Scientist: The target is non-specific lipid-transfer protein 2 from celeriac: ATCSAVQLSPCLAAITKNTPPSAACCNKLKEQKPCLCGYLKDPNLKNYVNSPGARKTASSCGVALKC

The starting nanobody is: QVQLVESGGGSVQAGGSLRLSCAASGNIDSIELFGWFRQAPGKEREGVAALERSSGRTYYADSVKGRFTVSLDNAKNTVYLQMNSLKPEDTALYYCAAARLGGFPFWDHEVIYDYWGQGTQVTVSA

Co-folded model of the target and the binder:
């Protein structure tokens, strides 16, 4: 899959507003799974993907958000 | 706990300029990103420009690049949008917004912004 953090935009509500993730969000997280470690290391993306909201979202979708 | 108040809107002929101001007050120490959005009648609200407070990095919609400039006066906690070479399609209600997160890559996504102003009208006549 092509790695692009903008593809995670369906997850922004869950990450920023503590809402349950949509199916679109979970599908994109699964699709982008090989890219997530790179996102976690990117200092521009860190506050979006390495936050309590992001960890809760990934857990709800059954996706490990780690390197 | 953050208040945003826009001003500077008005009517202008095409080719003219306006400068919008957004005064921020309250508990602003946590704010990192200031954004400008606009909504034309019958259209969805869209991102126009944004500025990161700590880095000074700016973001612009393609439709306004080269014509609009966003800037910040830290002493006054006021964000400006200088709008030059205005076109009738720039007519819209312009909103100031603020977020705790940085602008890359989602600066134009409303959901990341926690605080919003009431809007100021810009009307550009042919």
């Amino acid at each position: 899959a092509t790695c692009s953090a903008v593809q995670l935009s369906p997850c922004l509500a869950a990450i920023t507003k503590n809402t349950p993730p949509s199916a679109a969000c979970c599908n994109k997280l699964k699709e982008q799974k090989p890219c997530l470690c790179g996102y976690l290391k990117d200092p521009n993306l860190k506050n979006y993907v390495n936050s309590p909201g992001a960890r809760k979202t990934a857990s709800s979708c059954g996706v490990a958000l780690k390197c | 706990q953050v208040q945003l108040v826009e001003s500077g809107g008005g009517s202008v002929q095409a080719g003219g300029s306006l400068r919008l101001s957004c005064a921020a007050s309250g508990n602003i120490d946590s704010i990192e990103l200031f954004g400008w959005f606009r909504q034309a009648p019958g259209k969805e609200r869209e991102g126009v420009a944004a500025l990161e407070r700590s880095s000074g990095r700016t973001y612009y919609a393609d439709s306004v690049k080269g014509r609009f400039t966003v800037s910040l006066d830290n002493a006054k906690n006021t964000v400006y949008l200088q709008m030059n070479s205005l076109k009738p399609e720039d007519t819209a209600l312009y909103y100031c917004a603020a977020a705790r997160l940085g602008g890359f890559p989602f600066w134009d996504h409303e959901v990341i912004y926690d605080y919003w102003g009431q809007g100021t009208q810009v009307t550009v006549s042919a």

How does it sit?

Colleague: Its CDR3 loop lies across the target's helices. Binder Phe106, His109, Val111 and Ile112 surround target Leu12, while binder Leu101, Gly102 and Phe106 meet target Tyr48. Binder Asp114 forms a salt bridge with target Lys17. Numbering is sequential along each chain. All structures and binding effects here, however plausible, are computed rather than measured.

Scientist: What comes of mutating the binder's leucine 101 to isoleucine, phenylalanine 104 to tryptophan, phenylalanine 106 to tyrosine and valine 111 to proline?

Colleague: Predicted binding is reduced, so the start remains our template, the design to build on. No reliable pose emerges. Proline might distort the backbone where Val111 hydrogen-bonds to target Lys17, but any of the four could be responsible.

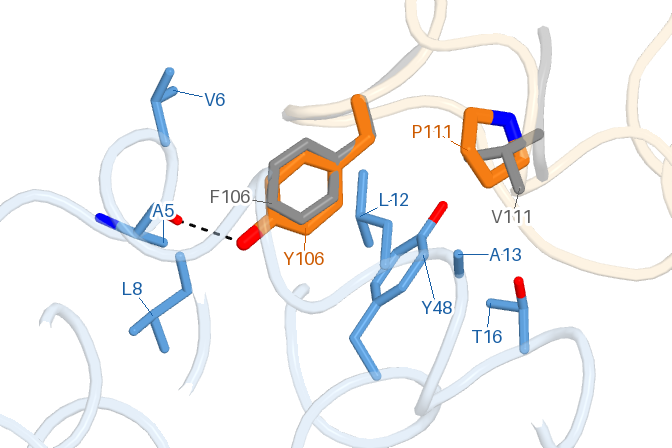
Phenylalanine 106 to tyrosine and valine 111 to proline (old side chains gray, new orange), near target Leu12 and Tyr48 (blue). The close-ups each come from a single predicted structure, whose polar contacts are dashed; the text goes by what most predictions agree on, which may be fewer bonds.

Scientist: And glycine 102 to proline with phenylalanine 106 to tyrosine?

Colleague: The modelled interaction gets stronger, making this the template. Pro102 keeps the backbone hydrogen bond to target Tyr48 and adds packing against that residue and neighbouring Asn47, perhaps also stiffening the loop. Tyr106 trades target Val6 for Ala5, whose backbone it hydrogen-bonds, and binder His109 gains target Ser9. Either mutation could supply the benefit.

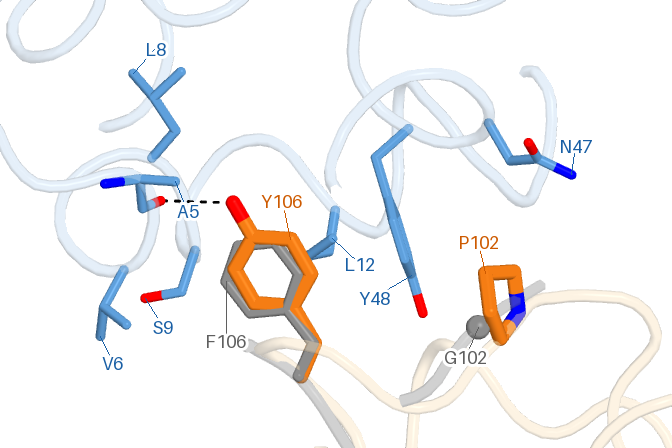
Glycine 102 to proline and phenylalanine 106 to tyrosine, near target Ala5 and Tyr48.

Scientist: What about serine 54 to asparagine, arginine 100 to lysine, tyrosine 106 to phenylalanine and aspartate 108 to asparagine?

Colleague: Predicted binding is essentially unchanged, and the template stays. Phe106 loses the hydrogen bond but keeps the packing and adds target Val6; the other positions make no lasting contact. The ring may matter more than its hydroxyl.

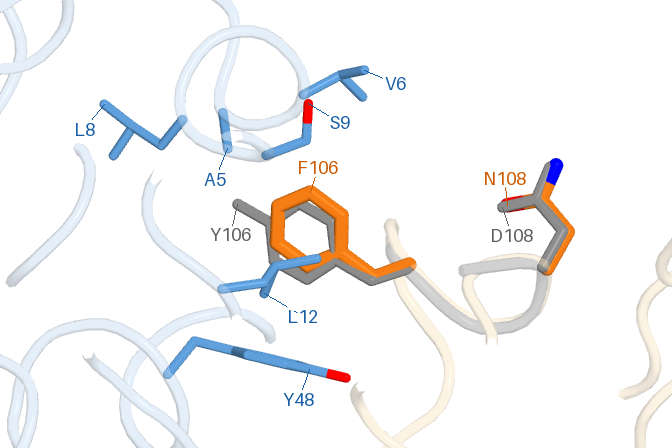
Tyrosine 106 to phenylalanine and aspartate 108 to asparagine, with target Ala5 and Val6.

Scientist: Leucine 101 to isoleucine with tyrosine 106 to methionine?

Colleague: That is far less likely to bind, by the model, and its placement is uncertain. Both original residues touch target Tyr48, which an earlier-branching chain and a flexible one may fit poorly.

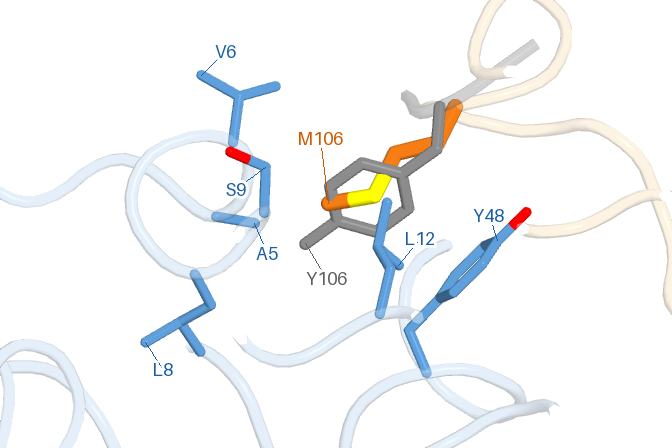
Tyrosine 106 to methionine, near target Leu12 and Tyr48.

Scientist: How about tyrosine 106 to valine and valine 111 to tryptophan?

Colleague: The pair is expected to reduce affinity sharply. No dependable structure results, but valine may be too short to span target Ala5 and Tyr48, and tryptophan too bulky beside target Ala13.

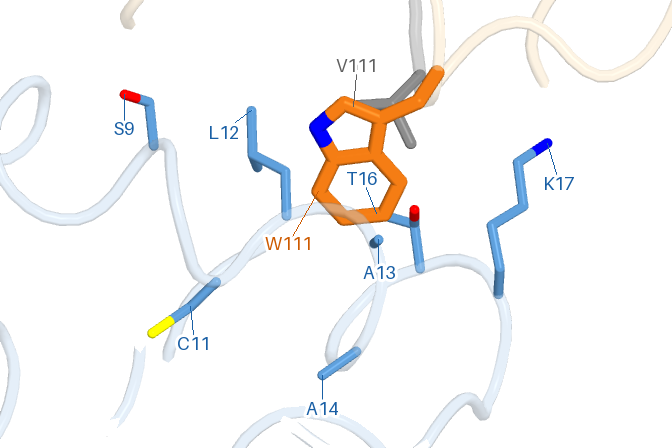
Valine 111 to tryptophan, overlaid on the template's pose near target Ala13.

Scientist: Arginine 57 to leucine, tyrosine 106 to leucine, histidine 109 to phenylalanine and tyrosine 113 to arginine?

Colleague: The modelled interaction gets much weaker, with no settled pose. Arg57 and Tyr113 only graze the target, whereas Tyr106 and His109 cover its Ser9 and Leu12, so disturbing that patch is a plausible cause.

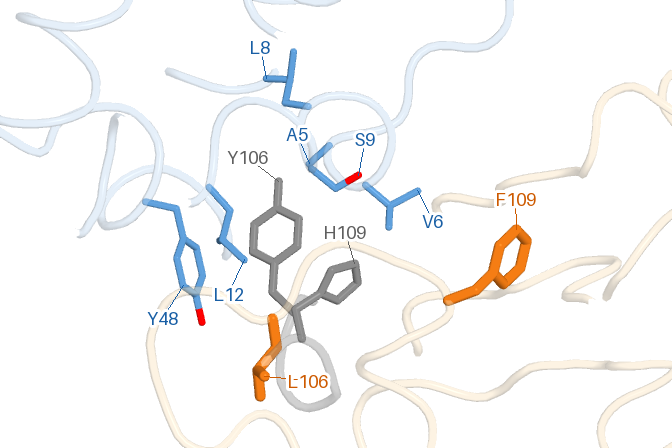
Tyrosine 106 to leucine and histidine 109 to phenylalanine, near target Ser9 and Leu12.

Scientist: What follows from arginine 100 to tyrosine and proline 102 to alanine?

Colleague: Predicted binding is greatly reduced. Ala102 retains the backbone hydrogen bond but loses the packing against target Asn47 and Tyr48. Neither residue at 100 makes steady contact, which points toward the proline ring without isolating it.

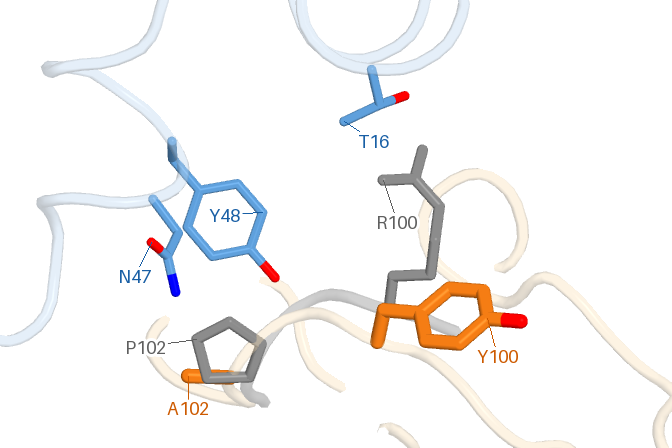
Arginine 100 to tyrosine and proline 102 to alanine, with target Asn47 and Tyr48.

Scientist: Arginine 100 to serine, phenylalanine 104 to leucine, tyrosine 106 to asparagine and tyrosine 113 to arginine?

Colleague: By the model, this is much less likely to bind. Its pose is unresolved, but removing the rings that cover target Leu45 and Leu12 probably sacrifices hydrophobic packing.

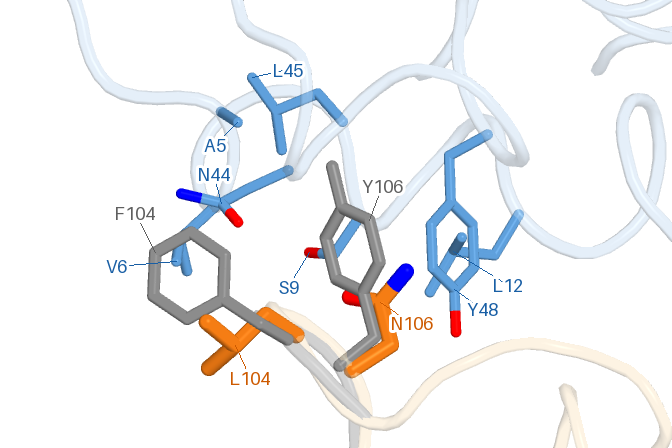
Phenylalanine 104 to leucine and tyrosine 106 to asparagine, overlaid on the template's pose near target Leu12 and Leu45.

Scientist: And leucine 101 to lysine, phenylalanine 104 to tyrosine, tyrosine 106 to glycine and tyrosine 113 to phenylalanine?

Colleague: Predicted binding falls steeply, leaving no trustworthy pose. Glycine removes a central side chain, and lysine brings charge where leucine rests against target Thr16 and Tyr48; either could be costly.

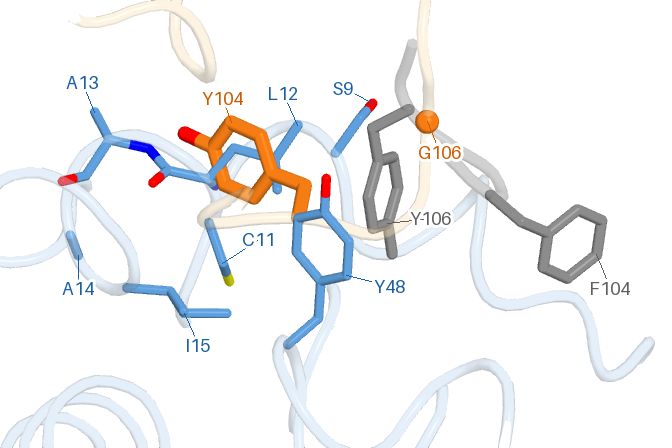
Phenylalanine 104 to tyrosine and tyrosine 106 to glycine, overlaid on the template's pose with target Leu12 and Tyr48.

Scientist: Leucine 101 to tyrosine, histidine 109 to tyrosine, valine 111 to isoleucine and isoleucine 112 to serine?

Colleague: These are expected to reduce affinity greatly. The new contacts are uncertain, though small, polar serine seems unlikely to replace Ile112 against target Leu12 and Tyr48.

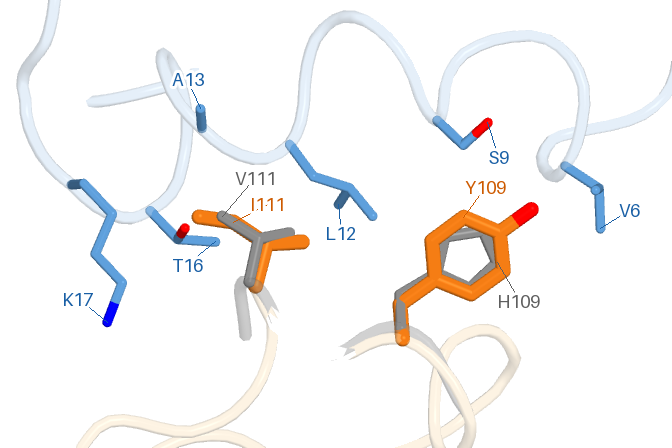
Histidine 109 to tyrosine and valine 111 to isoleucine, overlaid on the template's pose near target Leu12.

Scientist: What about aspartate 29 to serine with histidine 109 to tyrosine?

Colleague: Predicted binding is improved, and both mutations enter the template. Tyr109 touches target Ser9 and Leu12 just as histidine does, and position 29 stays off the interface. The larger ring may cover that patch better, but the contacts don't settle it.

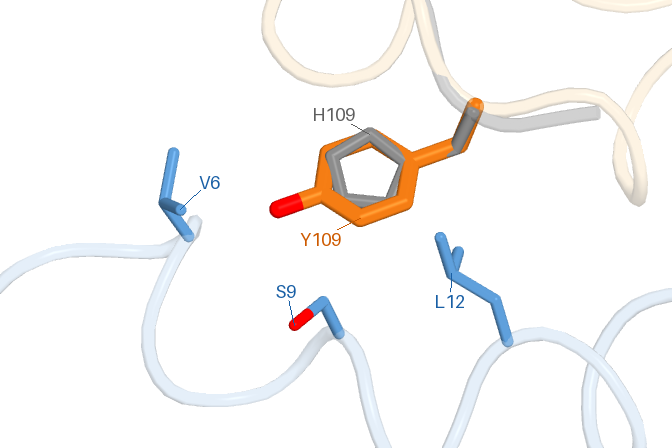
Histidine 109 to tyrosine, near target Ser9 and Leu12.

Scientist: Proline 102 to isoleucine, phenylalanine 104 to serine, tyrosine 106 to isoleucine and tyrosine 109 to tryptophan?

Colleague: The modelled interaction gets far weaker, with no clear placement. Side chains meeting target Tyr48, Leu45 and Leu12 all change together, so the loop may no longer match the surface.

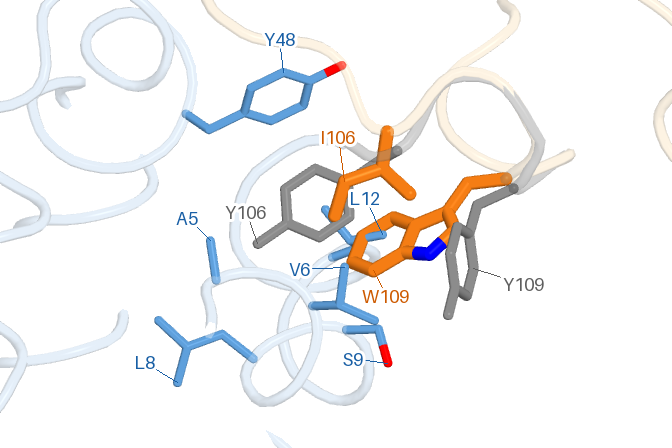
Tyrosine 106 to isoleucine and tyrosine 109 to tryptophan, overlaid on the template's pose near target Leu12.

Scientist: Isoleucine 28 to threonine and glutamate 32 to lysine, in CDR1?

Colleague: Predicted binding is about the same, so neither is kept. Position 28 remains out of contact, and Lys32 gains only a glancing touch on target Asn47.

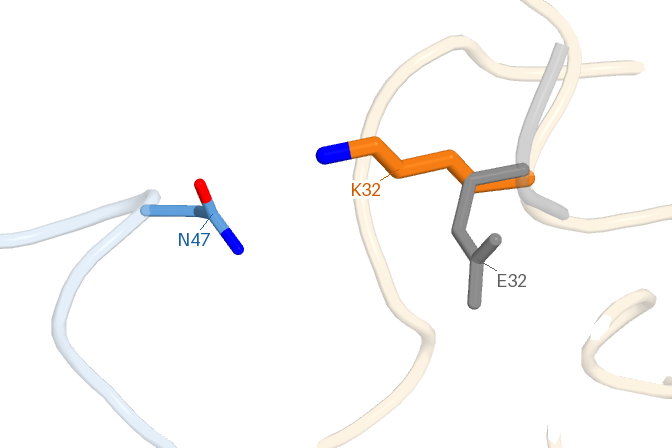
Glutamate 32 to lysine, near target Asn47.

Scientist: Isoleucine 31 to valine, glutamate 32 to lysine, phenylalanine 104 to tyrosine and aspartate 108 to asparagine?

Colleague: This set is expected to enhance affinity and becomes the template. Tyr104 keeps phenylalanine's contacts with target Asn44 and Leu45, Lys32 brushes target Asn47, and the others make no steady contact. A hydroxyl may suit that partly polar edge, or losing negative charge may help; the contacts alone don't explain the gain.

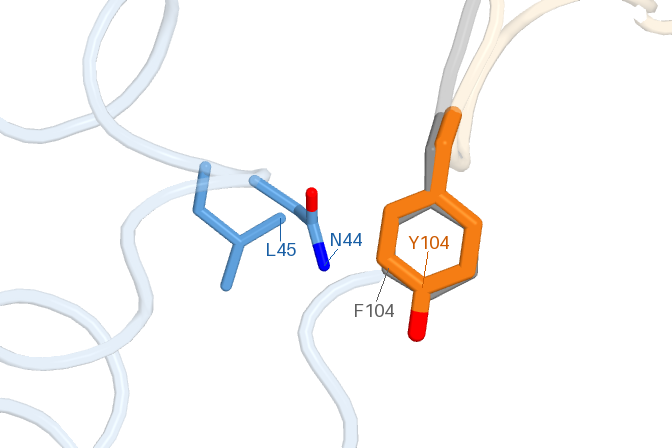
Phenylalanine 104 to tyrosine, near target Asn44 and Leu45.

Scientist: Proline 102 to aspartate, tyrosine 109 to phenylalanine, valine 111 to threonine and tyrosine 113 to glutamate?

Colleague: The model finds this far less likely to bind and cannot place it reliably. Aspartate and threonine bring polar groups to nonpolar contacts with target Tyr48 and Leu12, where shedding water could be costly.

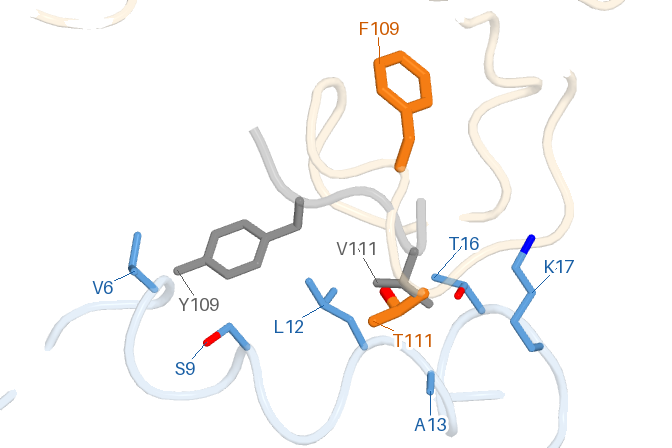
Tyrosine 109 to phenylalanine and valine 111 to threonine, overlaid on the template's pose near target Leu12.

Scientist: How does leucine 101 to methionine with tyrosine 113 to arginine fare?

Colleague: Predicted binding is sharply reduced, without a convincing pose. Methionine may lose leucine's fit against target Thr16, Asn47 and Tyr48, while arginine could repel target Lys17.

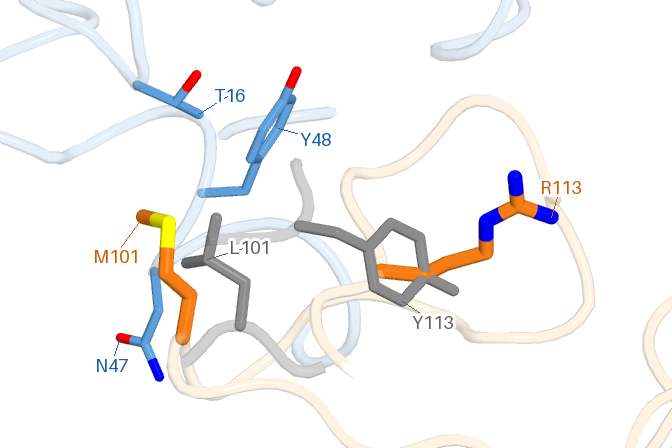
Leucine 101 to methionine and tyrosine 113 to arginine, near target Lys17 and Tyr48.

Scientist: Tyrosine 106 to threonine and valine 111 to proline?

Colleague: Expected affinity drops a long way, and the geometry is uncertain. Threonine lacks the ring that lies against target Leu12 and Tyr48, and proline may bend the loop beside target Ala13.

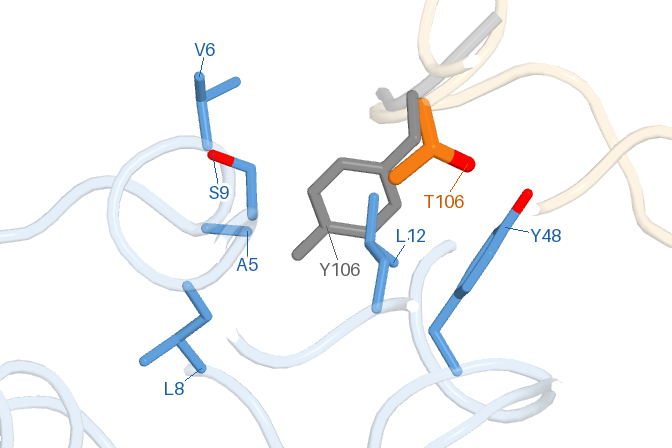
Tyrosine 106 to threonine, overlaid on the template's pose near target Leu12 and Tyr48.

Scientist: Proline 102 to glycine, tyrosine 106 to phenylalanine, tryptophan 107 to phenylalanine and tyrosine 109 to histidine?

Colleague: The modelled interaction gets much weaker. Gly102 loses the packing against target Asn47 and Tyr48, Phe106 loses the hydrogen bond to target Ala5, and binder Tyr104 leaves target Asn44, although binder Pro105 gains target Ala5. His109 keeps the same partners, and position 107 still has none. Undoing earlier gains probably contributes.

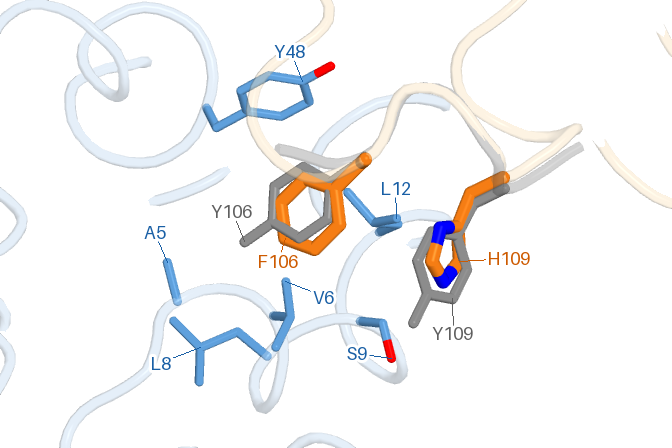
Tyrosine 106 to phenylalanine and tyrosine 109 to histidine, near target Ala5 and Leu12.

Scientist: And leucine 101 to phenylalanine with tyrosine 113 to threonine?

Colleague: Predicted binding is greatly reduced, and no firm pose appears. Phenylalanine may crowd target Thr16 and Tyr48, or Tyr113, which only skims target Lys17, may support the loop's shape.

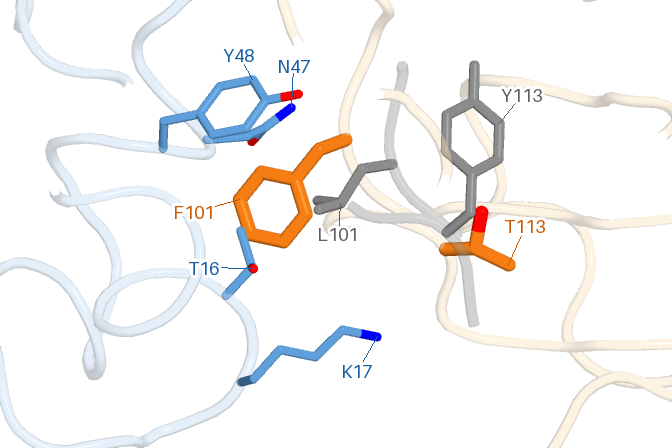
Leucine 101 to phenylalanine and tyrosine 113 to threonine, near target Thr16 and Lys17.

Scientist: Which design comes out best overall?

Colleague: The template carrying Ser29, Val31, Lys32, Pro102, Tyr104, Tyr106, Asn108 and Tyr109: QVQLVESGGGSVQAGGSLRLSCAASGNISSVKLFGWFRQAPGKEREGVAALERSSGRTYYADSVKGRFTVSLDNAKNTVYLQMNSLKPEDTALYYCAAARLPGYPYWNYEVIYDYWGQGTQVTVSA

By the model, it is far more likely to bind than the start, with moderate confidence in its interface.

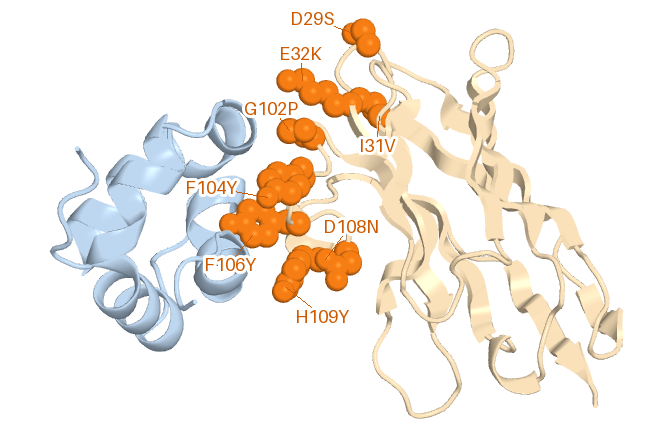
The final complex, with the target pale blue, the binder pale orange and side chains differing from the start as orange spheres.

Scientist: So what does this target want from a binder?

Colleague: The predictions favor a ring-rich CDR3 covering target Leu12 and Tyr48. On the binder, that means proline at 102, tyrosine or possibly phenylalanine at 106, and tyrosines at 104 and 109. Nonpolar Leu101, Pro105, Val111 and Ile112 complete the packing, and Asp114 pairs with target Lys17.

They disfavor a nonaromatic residue at 106, giving up Pro102, and replacing Leu101, Val111, Ile112 or Tyr113. Every trial combines mutations, so each of these single-position preferences is an inference.